# Pairing a minibinder with the strands of an MPN protein

An exposed β-strand offers backbone hydrogen bonds that water can also satisfy. A binder must meet them in register while fitting its side chains among greasy and charged neighbours. Here the target is a Mov34/MPN/PAD-1 family protein from Burkholderiaceae, and the binder has 73 residues.

Target sequence: MIEVQLTPECATKLLHELRRARTDEIGGVLATERVADRVFRIVDLSVQRKGGSVASFSRDASLHKRFMRRFHDLTGHQYERFNYLGEWHSHPSFPALPSPKDIRTMHSLLEAPDQVANFLVLLIVKRSCVGKLEASACQQHVENDPAAAHWI

Starting binder: MLFVRLDEDDNIVLRFRDPDREAEVLPPDEEREVRTPSGTRRLLRGNRVEIELPDGIIVIIIADEPIAYEPAR

Modelled complex:
């Protein structure tokens, strides 16, 4: 059992960035605090505008690496408590639900040679036509021992 | 089944796969409005819940599975 929390500040940031992006897909990485065993609070997120590129983004892009470095600097390099949890992106033209491609992308991230986590979260968001924030979240596990996962 | 609640700090809480947790699930065609003491509002409908945060932002949590609402506590 995993619990993921979204702060009202992050909800506000998401809606603001979605409004600025109009029809462009945006996304980034999720910076989290482990507030209890198996309980993770998303406290910040990076934002990359795709600029007409593919719907996916790279976790290794220098923008997201700088964002995580700043997050770790601000949180005192307490990697077991404050760390990356996964990714988010928008679906400006279709439902805020993970597509099969989104699921395959998350599995690829878990299998990356430099990935130490065996558990990731994907947050999909959309700004509705009436200005509401639509969101879904799913988790992806490496099949081998999700209970013993290292979150750092 | 996805469990959703709002905590006392207005964090939106998502809980994945908790088969031992008691929860209310609404029929797909039924809506229910719930208010917290802070005035936060929730609308429940099967696979979605609508939450109003204190600053007036409305968040809709959706899933491709039923959403169970857990009591705020």
């Amino acid at each position: 059992m995993i619990e993921v929390q979204l702060t009202p500040e992050c909800a506000t940031k998401l809606l603001h960035e979605l409004r600025r992006a109009r029809t462009d897909e945006i996304g980034g990485v999720l910076a989290t605090e482990r507030v209890a065993d198996r309980v993770f609070r998303i406290v910040d997120l990076s934002v990359q505008r795709k600029g007409g590129s593919v719907a996916s983004f790279s976790r290794d892009a220098s923008l997201h690496k700088r964002f995580m470095r700043r997050f770790h600097d601000l949180t005192g390099h307490q990697y077991e408590r404050f760390n990356y949890l996964g990714e988010w992106h928008s679906h400006p033209s279709f439902p805020a639900l993970p597509s099969p491609k989104d699921i395959r992308t998350m599995h690829s991230l878990l299998e990356a040679p430099d990935q130490v986590a065996n558990f990731l979260v994907l947050l999909i968001v959309k700004r509705s036509c009436v200005g509401k924030l639509e969101a879904s979240a799913c988790q992806q596990h490496v099949e081998n021992d999700p209970a013993a996962a290292h979150w750092i | 089944m996805l469990f959703v609640r709002l905590d006392e700090d207005d964090n939106i809480v998502l809980r994945f796969r908790d088969p031992d947790r008691e929860a209310e699930v609404l029929p797909p065609d039924e809506e229910r409005e719930v208010r917290t003491p802070s005035g936060t509002r929730r609308l429940l409908r099967g696979n979605r819940v609508e939450i109003e945060l204190p600053d007036g932002i409305i968040v809709i949590i959706i899933a491709d599975e039923p959403i169970a609402y857990e009591p705020a506590r």

Binder strand 2 initially pairs with the backbone of target Ile2, Val4 and Leu6, and strand 6 with target Leu133 and Ala135. Each variant carries mutations in the binder and is compared with the template, the best design so far. All structures and outcomes are computed predictions of the interface, not measurements.

## The paired strands and their flanks

Asn11→Trp + Leu14→Tyr + Asp18→Trp + Ile62→Ser ranks far lower. Trp11 extends from target Thr7 to Gln5 and Arg41, and Tyr14 adds packing on target Ser136 and Ala137. However, position 18 leaves target Met1, and Ser62 gives up packing on target Ala96 and Leu97. The added aromatic contacts apparently fail to offset the other changes.

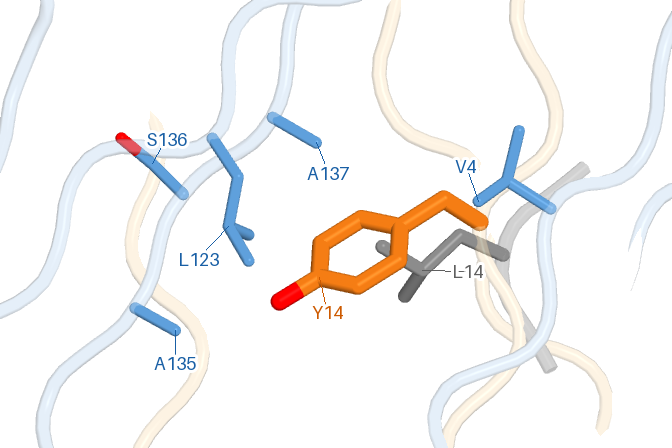
Leu14→Tyr near target Val4, Ser136 and Ala137, with the old side chain gray, the new one orange and target residues blue. Dashes in these pictures mark polar contacts in a single prediction; the text goes by what most predictions agree on, which may be fewer bonds.

Ile12→Val + Arg17→Trp + Leu53→Ile + Asp55→Ala brings a large predicted loss, with no reliable docking. In the template, Ile12 pairs with target Leu6, Leu53 rests on target Pro8, Asp55 hydrogen-bonds to target Thr12, and Arg17 only grazes target Met1. The responsible mutation cannot be identified.

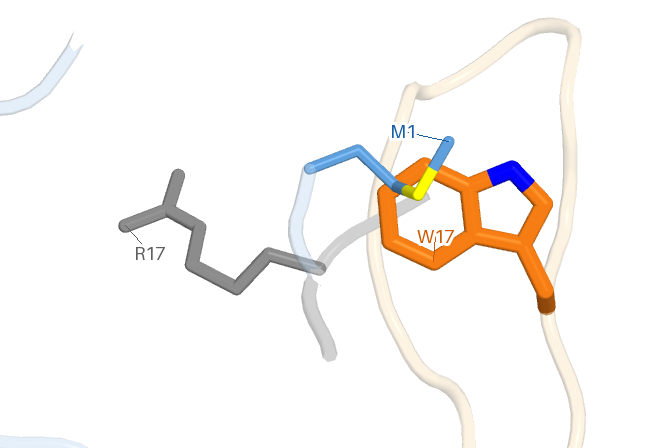
Arg17→Trp beside target Met1, with the variant overlaid on the template's pose.

Asn11→Gly + Glu50→Gln + Leu53→Glu + Ala63→Leu is strongly disfavored by the calculation, and its placement is uncertain. Glycine removes the side chain touching target Thr7 and may loosen strand 2. Gln50 lacks the charge that paired with target Lys132, while Glu53 puts a charge where leucine met target Pro8. Any of these could contribute.

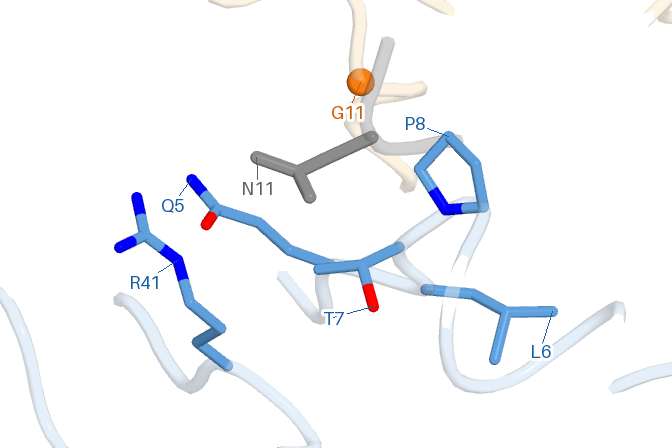
Asn11→Gly near target Gln5, Thr7 and Arg41.

Asp10→Leu + Asp18→His leaves the ranking essentially unchanged. Leu10 turns a glancing contact with target Pro8 into packing, while His18 leaves target Met1 and binder Asp55 loses its hydrogen bond to target Thr12. These peripheral changes may cancel or simply matter little.

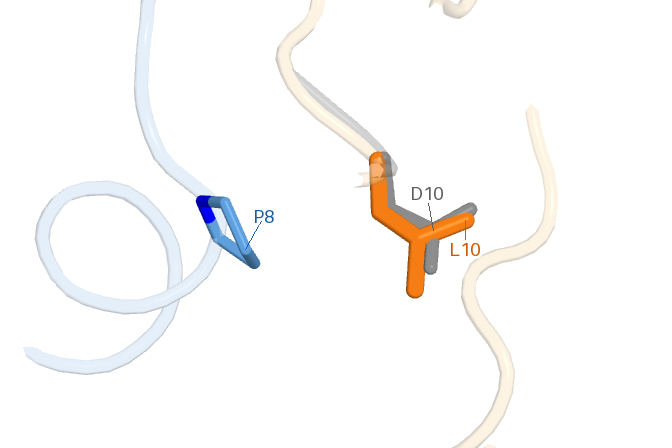
Asp10→Leu beside target Pro8.

Ile12→Pro + Ile62→Ala ranks lower. Pro12 keeps a backbone bond to target Leu6 and packs against it, but proline lacks an amide hydrogen and generally suits strands poorly. Ala62 still pairs with target Ala135 and adds a hydrogen bond to target Ser136, while losing the packing on target Ala96 and Leu97.

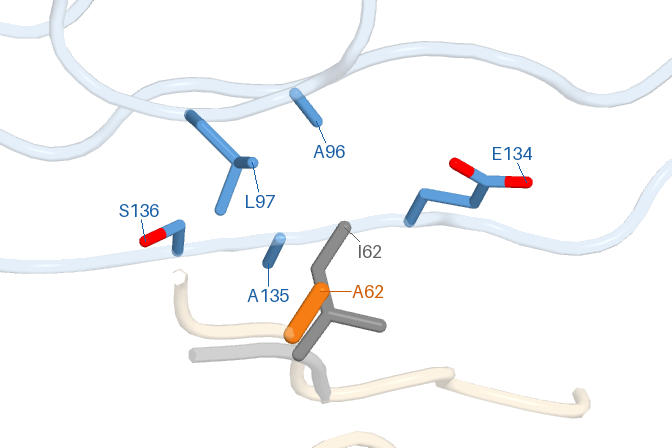
Ile62→Ala near target Ala96, Leu97, Ala135 and Ser136.

Asn11→Lys + Ile12→Pro + Phe16→Leu + Ile62→Ala falls far below the template and yields no dependable complex. The previous pair still docked, so the additions at 11 and 16 appear to deepen the loss. Both alter strand 2, where Asn11 touched target Thr7 and Phe16 lay across target Val4, Ala137, Cys138 and Gln139.

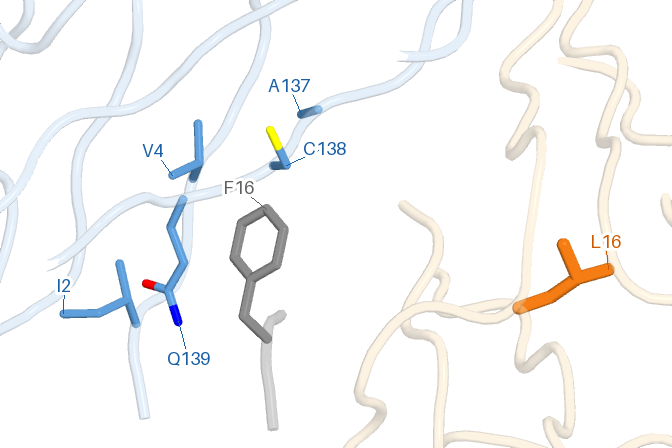
Phe16→Leu near target Val4, Ala137 and Gln139, superimposed on the template's pose.

With Ile58→Met + Ile62→Leu, the calculation shows no clear preference. Met58 preserves both the packing on target Lys132 and the backbone bond to target Leu133. Leu62 retains target Ala96 and Ala135 as partners but loses Leu97. These hydrophobic exchanges seem tolerable with the strand pairing intact.

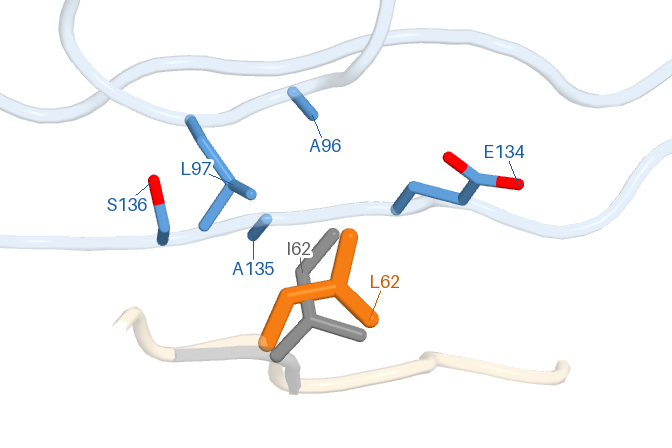
Ile62→Leu near target Ala96, Leu97 and Ala135.

Val34→Glu + Glu50→Arg + Ile60→Leu + Ile62→Ala gives a large predicted loss, and no trustworthy pose emerges. Arg50 reverses the charge facing target Lys132. Leu60 replaces a strand-favoring isoleucine that paired with target Leu133 and Ala135. Both are plausible liabilities, while Val34 had no lasting target contact to lose.

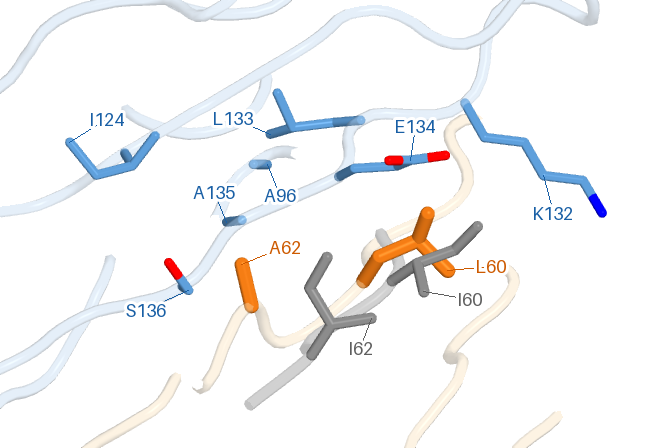
Ile60→Leu + Ile62→Ala along target Lys132 to Ser136, shown on the template's pose.

Asp7→Val + Ile58→Lys ranks far lower. Lys58 keeps the backbone bond to target Leu133 but sets a positive charge close to target Lys132. Since methionine was tolerated here, repulsion is a likely cause. Val7 may contribute too, as it loses the aspartate's faint contact with target Gln5 and Arg41.

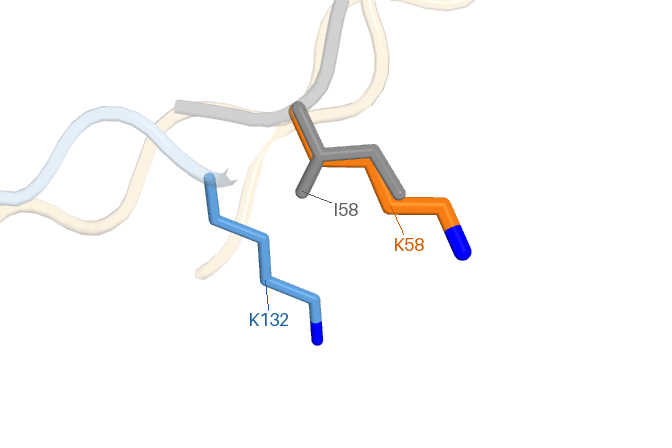
Ile58→Lys beside target Lys132.

## The binder's loops and the target's helix face

Arg21→Asp + Asp64→Pro is a predicted gain and becomes the template. Asp64 only brushed target Leu97, whereas Pro64 packs on target Trp151, plausibly because its nonpolar ring suits the flat indole. Position 21 has no steady target contact before or after, though an indirect contribution remains possible. Binder Phe16 also shifts toward target Met1 and Ile152, losing its backbone bond to target Ile2.

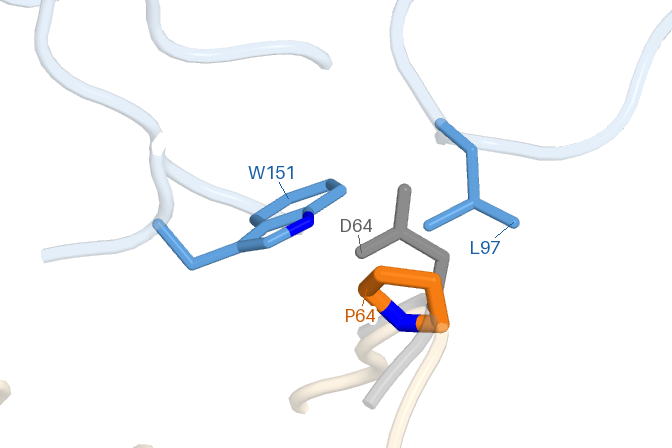
Asp64→Pro near target Leu97 and Trp151.

The calculation favors Leu43→Val + Leu53→Tyr + Ile57→Leu + Glu65→Tyr, and all four are carried forward into the new template. Tyr65 adds aromatic packing on target Trp151 where glutamate made no stable contact. Tyr53 stays on target Pro8, and position 57 joins it, moving from target Thr12 and Leu15. Val43 remains clear of the target.

Elsewhere, binder Phe16 recovers its bond to target Ile2, and binder Arg5 replaces Arg15 in the salt bridge to target Glu3. Better coverage of the target's rings is a reasonable explanation, but the credit belongs to the set.

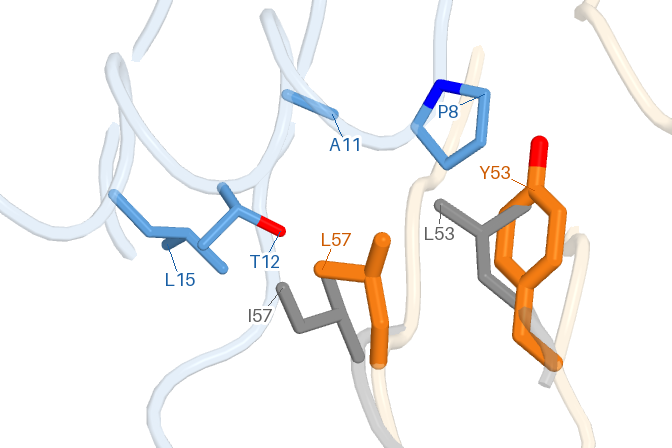
Ile57→Leu + Leu53→Tyr near target Pro8, Ala11, Thr12 and Leu15.

## Strand 2 and the neighbouring contacts

Asn11→Lys + Ile12→Val + Glu50→Gln + Val59→Leu is heavily disfavored. Lys11 brings a like charge close to target Arg41, and the template's salt bridge from binder Asp7 to that arginine disappears. Gln50 loses the bridge to target Lys132. Val12 keeps its backbone pairing and Leu59 adds packing on target Leu6, so poorer charge matching is the likelier explanation.

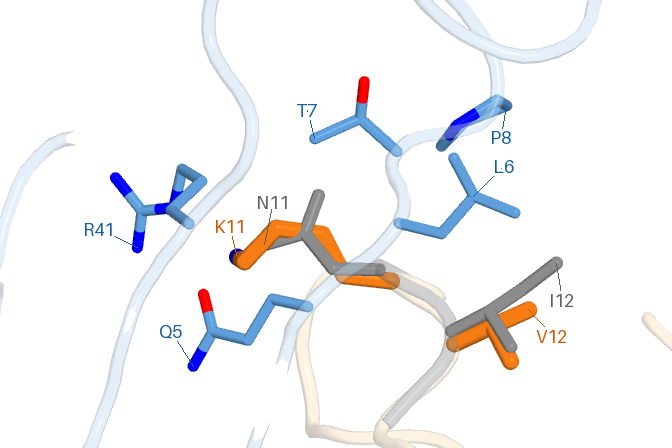
Asn11→Lys + Ile12→Val near target Leu6, Thr7 and Arg41.

Asn11→Arg + Ile12→Pro + Phe16→His + Ile62→Ala ranks far lower, with no convincing bound arrangement. Arg11 could repel target Arg41, and Pro12 could distort the pairing at target Leu6. His16 and Ala62 also reduce the nonpolar surface available to both ends of the target's strand containing Ala135 and its surroundings.

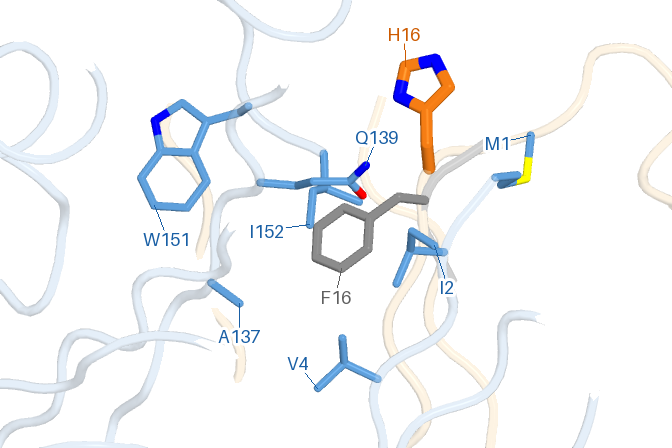
Phe16→His near target Ile2, Val4, Ala137 and Gln139.

Phe16→His + Ile62→Ala, on its own, ranks about level with the template. His16 trades the bond to target Ile2 and packing on target Val4, Ala137 and Gln139 for contact with target Met1. Ala62 keeps only its backbone bond to target Ala135. New packing by binder Leu57 and Ile60 may compensate. The comparison implicates Asn11→Arg + Ile12→Pro in the preceding loss.

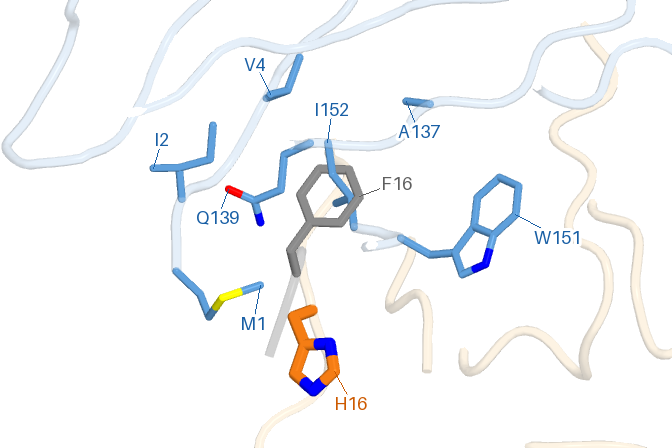
Phe16→His with target Met1, Ile2, Val4 and Ala137.

Arg15→Met + Leu57→Trp is a predicted loss. Met15 still touches target Glu3 but leaves target Met1 and removes a complementary charge. Trp57 reaches target Ala11 as well as Pro8, yet binder Tyr53 comes off that proline, suggesting crowding. Binder Asp7 also loses target Arg41, and binder Tyr65 loses target Trp151.

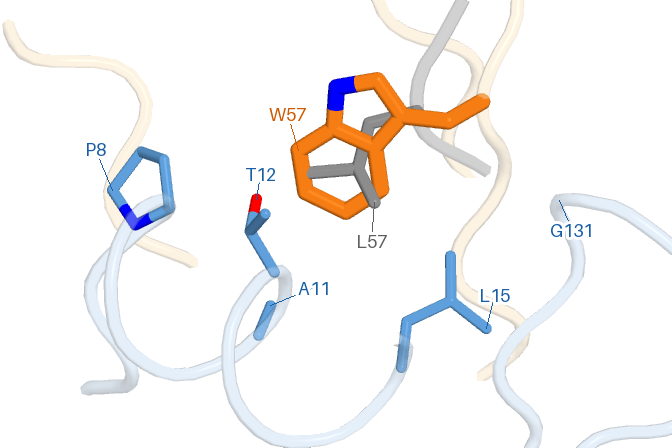
Leu57→Trp near target Pro8, Ala11, Thr12 and Leu15.

## The charged rim

Asp7→Leu + Glu50→Ala is disfavored by the calculation. The mutations remove the salt bridges to target Arg41 and Lys132, and Leu7 merely skims target Gln5. The bridge from binder Arg48 to target Glu134 also goes, as does Tyr65's packing on target Trp151. Extra packing along the strands does not appear to replace these interactions.

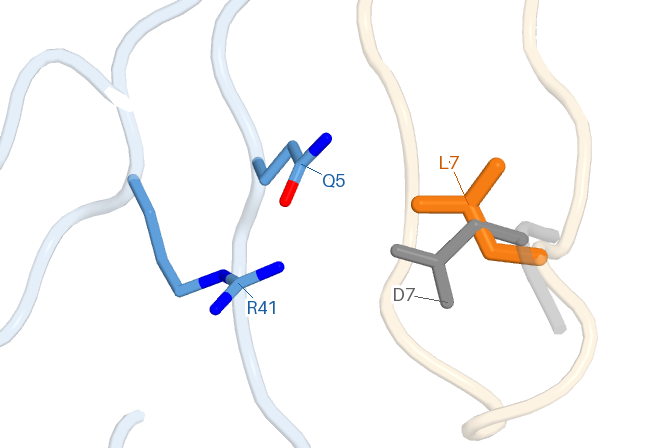
Asp7→Leu near target Gln5 and Arg41.

Asp10→Glu + Arg48→Tyr ranks lower. Glu10, like the aspartate, hardly reaches target Pro8. Tyr48 forfeits the salt bridge to target Glu134 and finds no other partner, making it the more probable cause. Binder Phe16 also slips off target Val4.

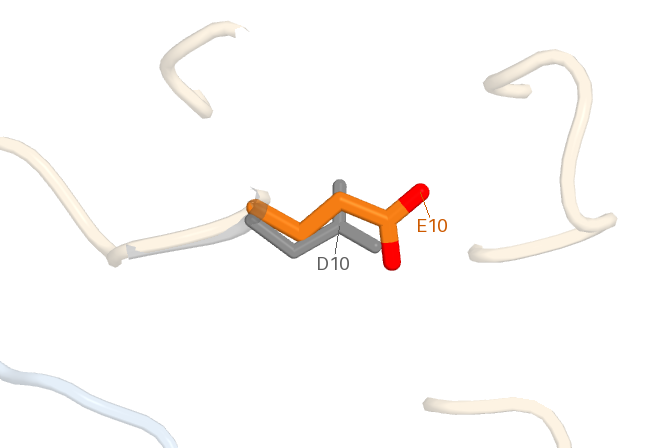
Asp10→Glu, with no target residue near enough to be drawn.

Asp7→Glu + Asp10→Asn also comes out as a predicted loss. Glu7 keeps the charge but loses the bridge to target Arg41, suggesting that side-chain length matters. Asn10 remains at the fringe of target Pro8. Binder Asp9 takes over the arginine, but binder Arg48 and Tyr65 lose their respective contacts with target Glu134 and Trp151.

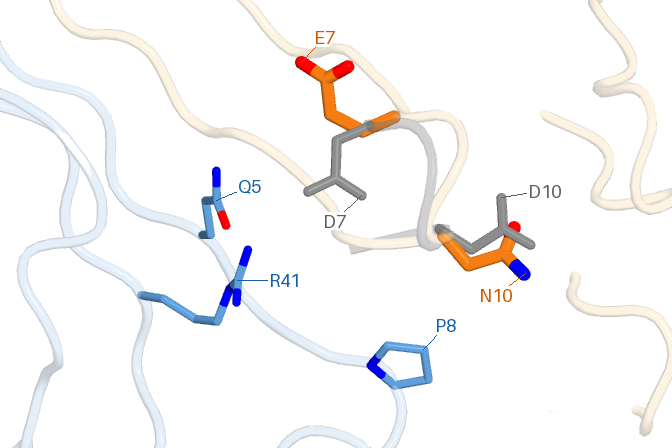
Asp7→Glu + Asp10→Asn near target Gln5, Pro8 and Arg41.

## What the site favors

The best design carries Arg21→Asp + Leu43→Val + Leu53→Tyr + Ile57→Leu + Asp64→Pro + Glu65→Tyr. It ranks far above the start, and its interface is predicted with confidence.

Final binder: MLFVRLDEDDNIVLRFRDPDDEAEVLPPDEEREVRTPSGTRRVLRGNRVEIEYPDGLIVIIIAPYPIAYEPAR

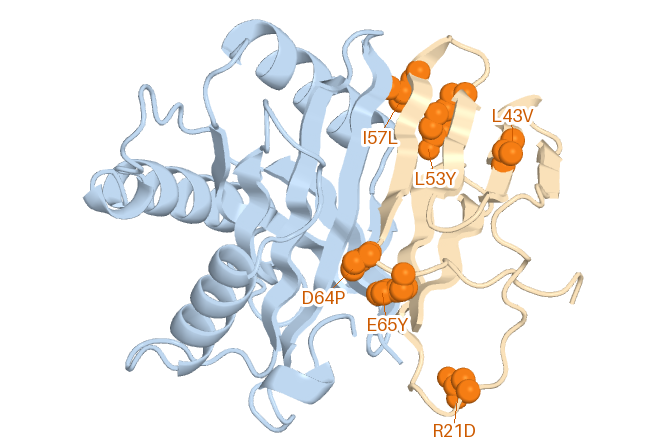
The final complex, with the target pale blue, the binder pale orange and side chains that differ from the start as orange spheres.

The predictions favor backbone pairing through binder Ile12, Leu14 and Phe16 on one side and Ile58, Ile60 and Ile62 on the other. Hydrophobic side chains suit these positions, with some latitude at 16, 58 and 62. Around this core, they favor binder Tyr53 and Leu57 on target Pro8, and binder Pro64 and Tyr65 on target Trp151, although these were tested only in groups.

At the rim, the favored pattern is complementary charge: binder Asp7 to target Arg41, Glu50 to target Lys132, Arg48 to target Glu134, and Arg5 to target Glu3. Binder Asn11 is best kept against target Thr7, since every variant replacing it ranks far lower, always alongside other mutations. The calculations argue against positive charge at binder positions 11 and 58, proline at 12, tryptophan at 57, and giving up the rim's salt bridges for nonpolar side chains.